The binder covers a surface of the Enterobacteriaceae tail fiber assembly protein made of an exposed strand edge and the nonpolar and polar side chains of neighboring helices and loops.

Target sequence: MKYVYSATSNAFYPVALKSSYEATGNWPVDGVDVDESVFATYTGTAPSGKMMEADENGYPVWVSTPPLTHEQQIAIAENEKASRIAESNSFMNSKQWPRKAYIGRLKGDELAQYNLWPDYLDELEAVDTSTAPDITWPEPPSK

Starting minibinder, 65 residues: PNPKDPFPIHLPDGIPLYKENIKEYVLKLIESGDDSKLVRETINVLLEILKKYDPDAYKYLKKRQ

A model of the two together, with the target as the first chain:
Amino acid sequence: MKYVYSATSNAFYPVALKSSYEATGNWPVDGVDVDESVFATYTGTAPSGKMMEADENGYPVWVSTPPLTHEQQIAIAENEKASRIAESNSFMNSKQWPRKAYIGRLKGDELAQYNLWPDYLDELEAVDTSTAPDITWPEPPSK
Amino acid sequence: PNPKDPFPIHLPDGIPLYKENIKEYVLKLIESGDDSKLVRETINVLLEILKKYDPDAYKYLKKRQ
Repeated sequence: MKYVYSATSNAFYPVALKSSYEATGNWPVDGVDVDESVFATYTGTAPSGKMMEADENGYPVWVSTPPLTHEQQIAIAENEKASRIAESNSFMNSKQWPRKAYIGRLKGDELAQYNLWPDYLDELEAVDTSTAPDITWPEPPSK
Repeated sequence: PNPKDPFPIHLPDGIPLYKENIKEYVLKLIESGDDSKLVRETINVLLEILKKYDPDAYKYLKKRQ
């Protein structure tokens, strides 16, 4: 099957449907003819770390995926921090430790284990995500 | 996350075709009962593409055609 590739949309258009595209006004004005082998290459699994873009002649090529911006790295770190906090609270709640501690029923070794978790949560809260991606995450206490 | 495989094909109505939506879209066209040349050609083109990329969806949809 024959295709047209449009650099503007970064997409393929089956030539078999050209008249249908023209009827809707959606046939690409910048299309280049490509054969099935090109279509199969760029609609298959991309090489690791690559994505399809148009080259200077309007044909598809593999290019490196853009590196994350610092803002994107910070956002990922914020999500990781929130996830670690949520997992910690979920774990402590599954043991009913906060309730037992409040009413004086948490004692001995179990109390000692529980008390490690607020310290860990304090360490998590102190993590400066503006230093992403260079972050050292604290290790959670043994469960 | 939702790691959509890019399926860089545009349909004649200008809708981008996402891989997870191809099976459902073709099924909708088949079930519509639209026997127009445009719809038949669109179904056949999409089925030929699915034959390579989602053979189970191809088999399922072929039975419904």

At the start, binder P8 and H10 form backbone hydrogen bonds with target F12, while the binder's second helix lies against target M1, P14, L17 and S20. All structures and outcomes here come from computer prediction, with nothing measured at the bench.

Each candidate is built from and compared with the reference, the best design so far. Residues belong to the binder unless marked as the target's.

## Candidate 1

Problem: Strand residue H10 touches target A11 and hydrogen-bonds to target F12, Y13 and Y21. What does H10→T do?

Solution: Predicted affinity holds steady, and the reference stays. Threonine keeps only the backbone bond to target Y21, suggesting that histidine's other contacts add little net benefit here.

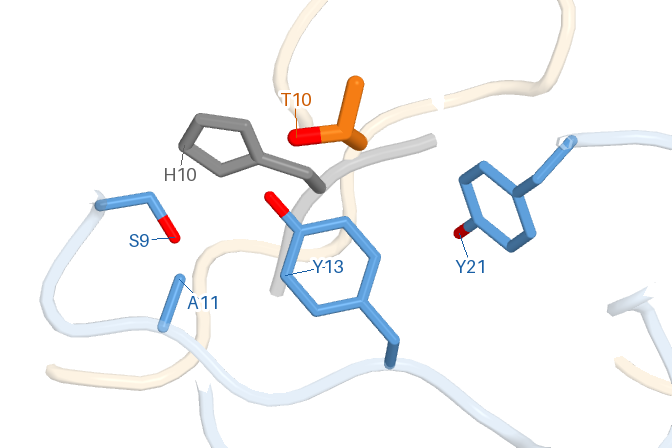
H10→T beside target S9, A11, Y13 and Y21, with the old side chain gray, the new one orange and target residues blue. Throughout, dashed lines are the polar contacts of just the one model drawn; the text follows the consensus of the predictions, so the two can differ.

## Candidate 2

Problem: Next to H10, L11 grazes target Y21, while Y53 in the second helix hydrogen-bonds to target T43. How does H10→D/L11→W/Y53→L fare?

Solution: It is predicted to bind about equally well and is not kept. In a different pose, D10 has no stable contact, W11 meets target Y21 and T24, and L53 meets target F39. New nonpolar packing may offset lost hydrogen bonds.

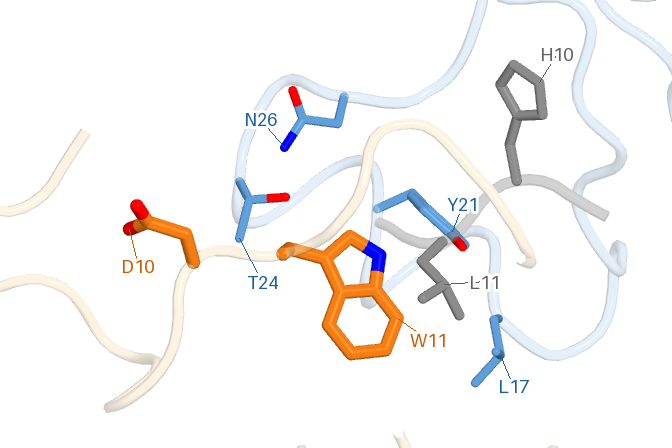
H10→D/L11→W near target L17, Y21, T24 and N26, with the old binder overlaid on the new pose.

## Candidate 3

Problem: Loop residue P12 rests against target L17, S20 and Y21, and G14 skims target N26. What happens when both change along with strand-pairing H10, in H10→A/P12→L/G14→L?

Solution: Predicted affinity falls. No reliable binding arrangement emerges, so contacts cannot show which replacement is responsible.

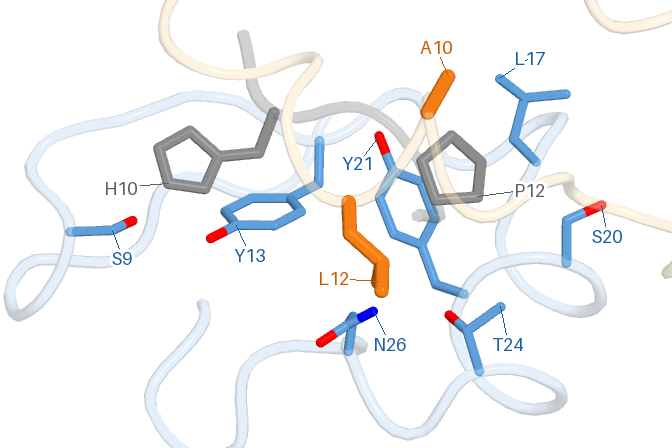
H10→A/P12→L overlaid on the earlier pose, near target Y13, L17, S20 and Y21.

## Candidate 4

Problem: In the second helix, L38 touches target S20, E41 brushes target A16 and L17, and T42 just reaches that same leucine. What follows from L38→I/E41→K/T42→I?

Solution: Predicted affinity is essentially unchanged, leaving the reference in place. I38 still touches target S20, K41 bonds to the backbone of target A16, and both K41 and I42 press against target L17. These additions apparently bring no net gain.

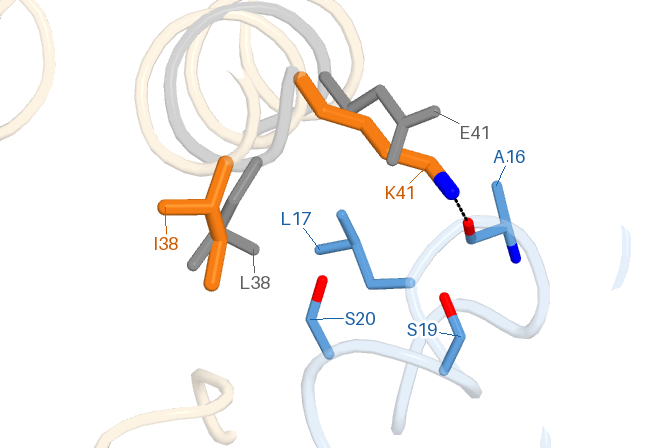
L38→I/E41→K beside target A16, L17, S19 and S20.

## Candidate 5

Problem: Helix residue V45 nestles among target M1, P14 and L17, and Y53 bonds to target T43. How does V45→L/Y53→H compare?

Solution: It is expected to be a weaker binder, and its placement is uncertain. Leucine may crowd a nonpolar site that suits valine, but the shorter histidine could also be responsible.

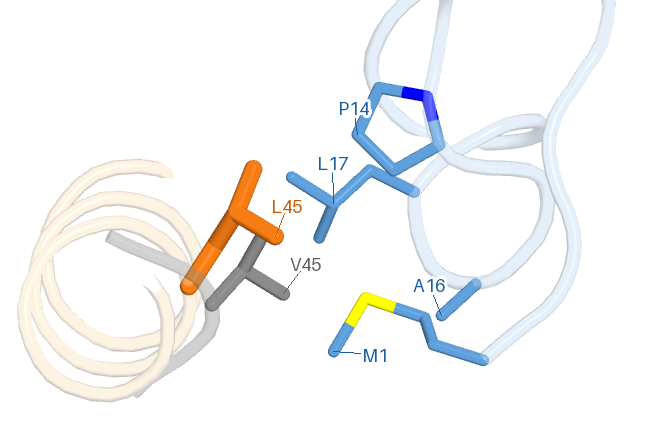
V45→L among target M1, P14, A16 and L17.

## Candidate 6

Problem: Strand residue I9 lies against target P14 and F39, while L11 and G14 graze target Y21 and N26, respectively. What does I9→T/L11→V/G14→S do?

Solution: Predicted affinity stays level, and nothing is carried forward. The pose shifts, T9 makes no lasting contact, and the backbone bonds to target F12 disappear. New contacts may compensate: I49 meets target Y3 and F39, and Y53 bonds to target E36.

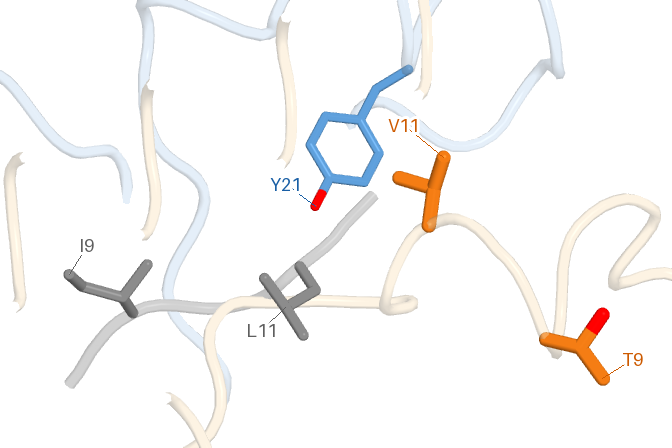
I9→T/L11→V near target Y21, with the old binder overlaid on the new pose.

## Candidate 7

Problem: Loop residue P8 leans on target A11 and F12, and L38 on target S20. What is the effect of P8→G/L38→I?

Solution: Expected affinity is similar, so the reference stands. Glycine loses the ring's packing but retains the backbone bond to target F12, which may matter more. I38 only brushes target S20.

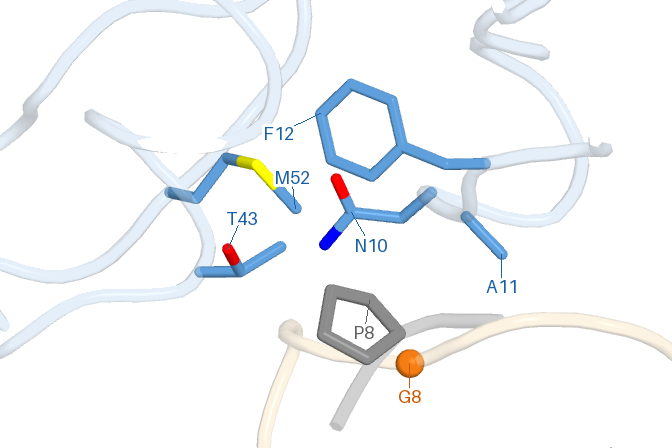
P8→G beside target N10, A11, F12, T43 and M52.

## Candidate 8

Problem: Loop residue P3 has no stable target contact. Does P3→S change anything?

Solution: Predicted affinity is about the same, and the replacement is dropped. Serine finds no steady partner either, probably because this position lies outside the interface.

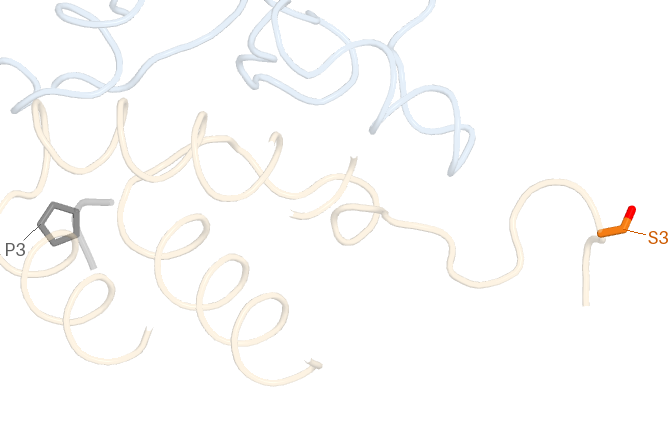
P3→S with the old binder overlaid on the new pose and no target residue near enough to draw.

## Candidate 9

Problem: Besides touching target L17, S20 and Y21, P12 bonds through its backbone to target T24 and N26. How does P12→F fare?

Solution: It is predicted to bind comparably and is not adopted. Phenylalanine keeps the packing with target S20 and the bond to target T24, so proline itself seems dispensable.

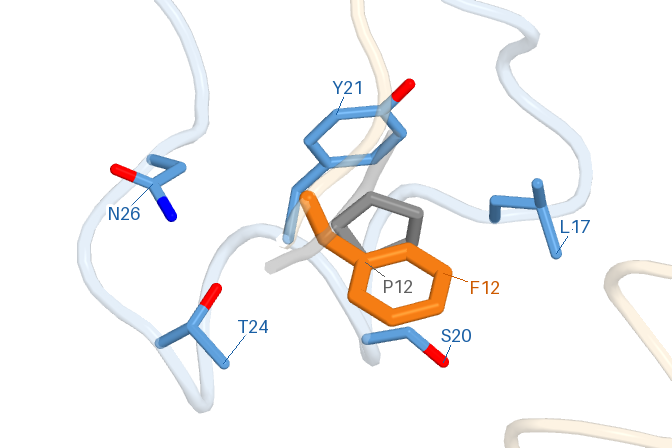
P12→F beside target L17, S20, Y21, T24 and N26.

## Candidate 10

Problem: P12 has those same contacts, and helix residue I49 lightly touches target Y3. What follows from P12→L/I49→V?

Solution: Predicted affinity is lower, with no dependable pose. Both candidates containing L12 fare poorly, which casts suspicion on leucine without isolating it. Size alone is an unlikely cause, since phenylalanine is tolerated.

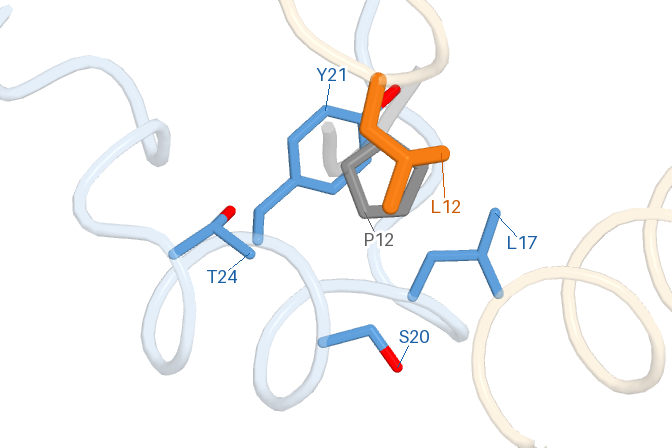
P12→L beside target L17, S20, Y21 and T24.

## Candidate 11

Problem: Loop residue P6 has no steady contact, H10 pairs with the target strand, and L38 touches target S20. What does P6→T/H10→Q/L38→I do?

Solution: Predicted affinity rises sharply, making this the reference. T6 settles against target G44, T45 and W62. Neighboring F7 gains packing with target Y5 and F12 and a backbone bond to target Y42. Q10 preserves the strand pairing, and I38 still touches target S20. Removing proline's backbone constraint may let the loop lie down on the target, although no candidate tests that replacement alone.

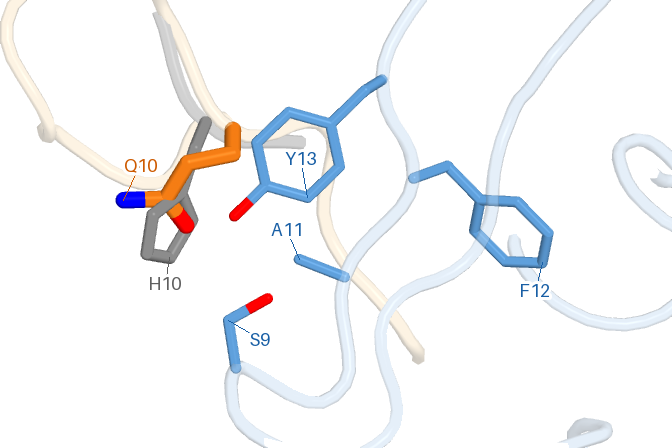
H10→Q beside target S9, A11, F12 and Y13.

## Candidate 12

Problem: F7 now sits among target residues including F12, Y42, M52 and W62. V45 touches target M1, P14 and L17, and I49 touches target M1 and F39. How does F7→V/V45→N/I49→E compare?

Solution: It is predicted to bind far worse and cannot be placed reliably. Putting an amide and a charge against nonpolar surface is a plausible cause, but the individual effects are not separated.

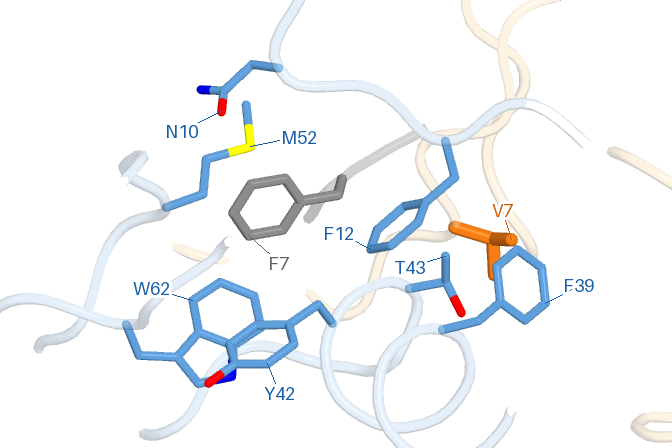
F7→V overlaid on the earlier pose, near target F12, Y42, M52 and W62.

## Candidate 13

Problem: In this reference, Y53 hydrogen-bonds to target E36 and rests on target F39 and A40. What happens with Y53→L?

Solution: Predicted affinity falls steeply. Leucine makes no stable contact, and T6 and F7 lose some packing. Tyrosine's reach and hydroxyl probably anchor this pose. Candidate 2 tolerates the same replacement, but with other changes and a different pose.

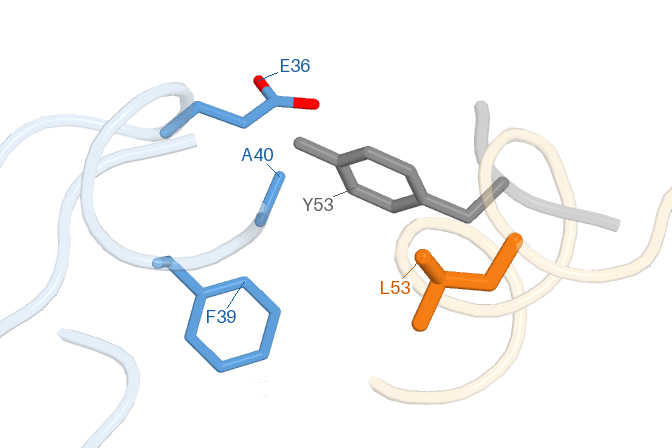
Y53→L beside target E36, F39 and A40.

## Candidate 14

Problem: Terminal P1 has no steady contact, while K19 in the first helix touches and hydrogen-bonds to target T43. What is the effect of P1→S/K19→R?

Solution: The pair is expected to enhance affinity and is carried forward. R19 keeps lysine's contacts and adds a bond to the backbone of target A40. T6 trades some packing for bonds to the backbone of target Y42 and G44. Since S1 finds no partner, arginine, with its broader array of hydrogen-bond donors, is the likelier but unproven contributor.

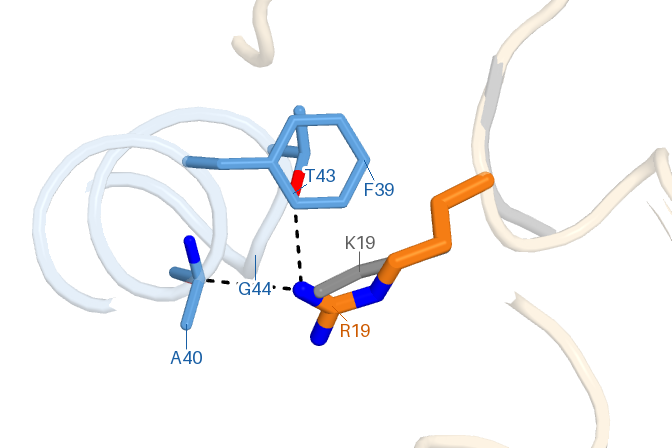
K19→R beside target F39, A40, T43 and G44.

## Candidate 15

Problem: Loop residue D13 grazes target N26, and R19 bonds to target A40 and T43. How does D13→T/R19→H fare?

Solution: It is expected to be a much weaker binder. T13 still grazes target N26, but H19 only skims target T43, and T6 loses its hydrogen bonds. Histidine is probably too short to reach the acceptors available to lysine or arginine, though T13 may contribute.

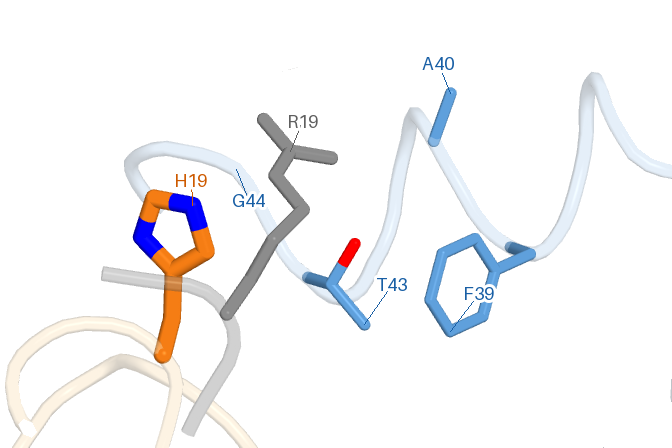
R19→H beside target F39, A40, T43 and G44.

## Candidate 16

Problem: P8 and Q10 touch target A11 and Y13, respectively, and both form backbone bonds with target F12. What does P8→M/Q10→F do?

Solution: The pair is expected to reduce affinity. Both positions keep their contacts, which leaves no local explanation. However, T6 loses its hydrogen bonds and F7 leaves target Y5, so the larger side chains may disturb the loop.

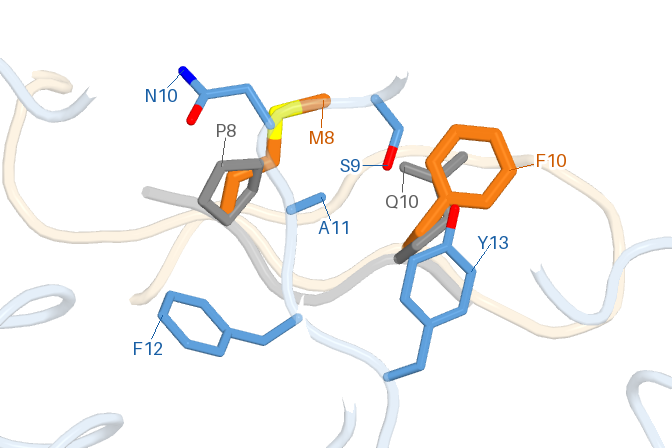
P8→M/Q10→F along target S9, N10, A11, F12 and Y13.

## Candidate 17

Problem: F7 contacts target Y5, N10, F12, Y42, M52, P60 and W62. What follows from F7→A?

Solution: Predicted affinity is higher, and this becomes the reference. Alanine still touches target F12 and M52 and keeps the backbone bond to target Y42. D5 gains contact with target M51, while T6 exchanges its hydrogen bonds for packing against target T43 and A46. A small side chain may let the whole loop fit more comfortably.

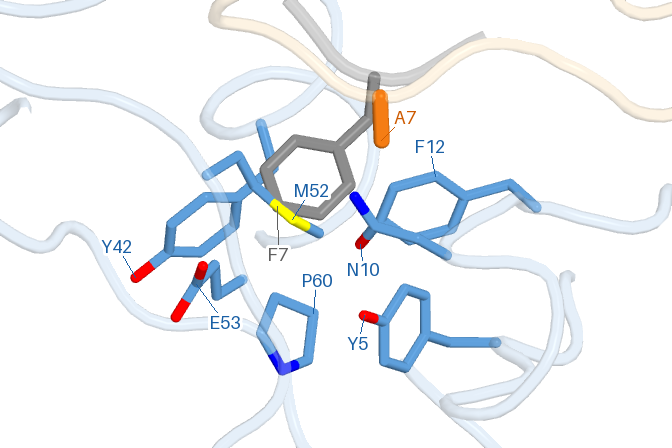
F7→A among target Y5, N10, F12, Y42, M52 and P60.

## What the predictions favor

Candidate 17 is the best overall. It carries P1→S/P6→T/F7→A/H10→Q/K19→R/L38→I and is predicted to bind far better than the start, with a confidently modelled interface.

Final sequence: SNPKDTAPIQLPDGIPLYRENIKEYVLKLIESGDDSKIVRETINVLLEILKKYDPDAYKYLKKRQ

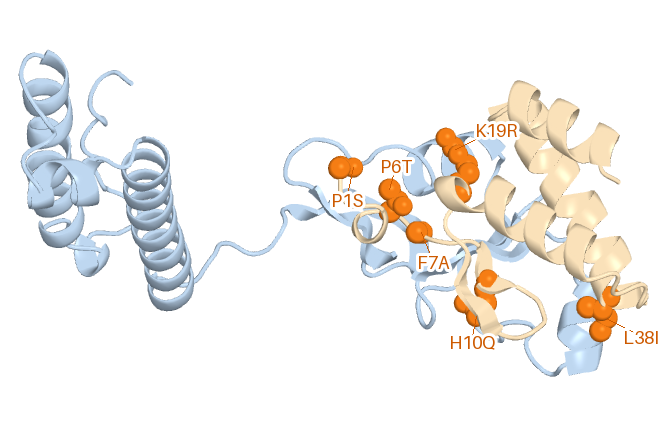
The final complex, with the target pale blue, the binder pale orange and side chains that differ from the start as orange spheres.

The predictions favor a binder whose residues 5 to 12 follow the target closely, forming backbone bonds with target M52, Y42 and F12. Alanine outperforms phenylalanine at position 7, while threonine at 6 and glutamine at 10 are supported only in combination with L38→I. Position 19 suits a long hydrogen-bond donor that reaches target A40 and T43. In the second helix, the best design keeps nonpolar V45 and I49 against target M1 and its surroundings, and tyrosine at 53 spanning target E36, F39 and A40.

In this pose, the clearest replacement to avoid is leucine at 53. Combined replacements also argue, less directly, against histidine at 19, leucine at 12 or 45, polar side chains at 45 and 49, and added bulk at 8 and 10.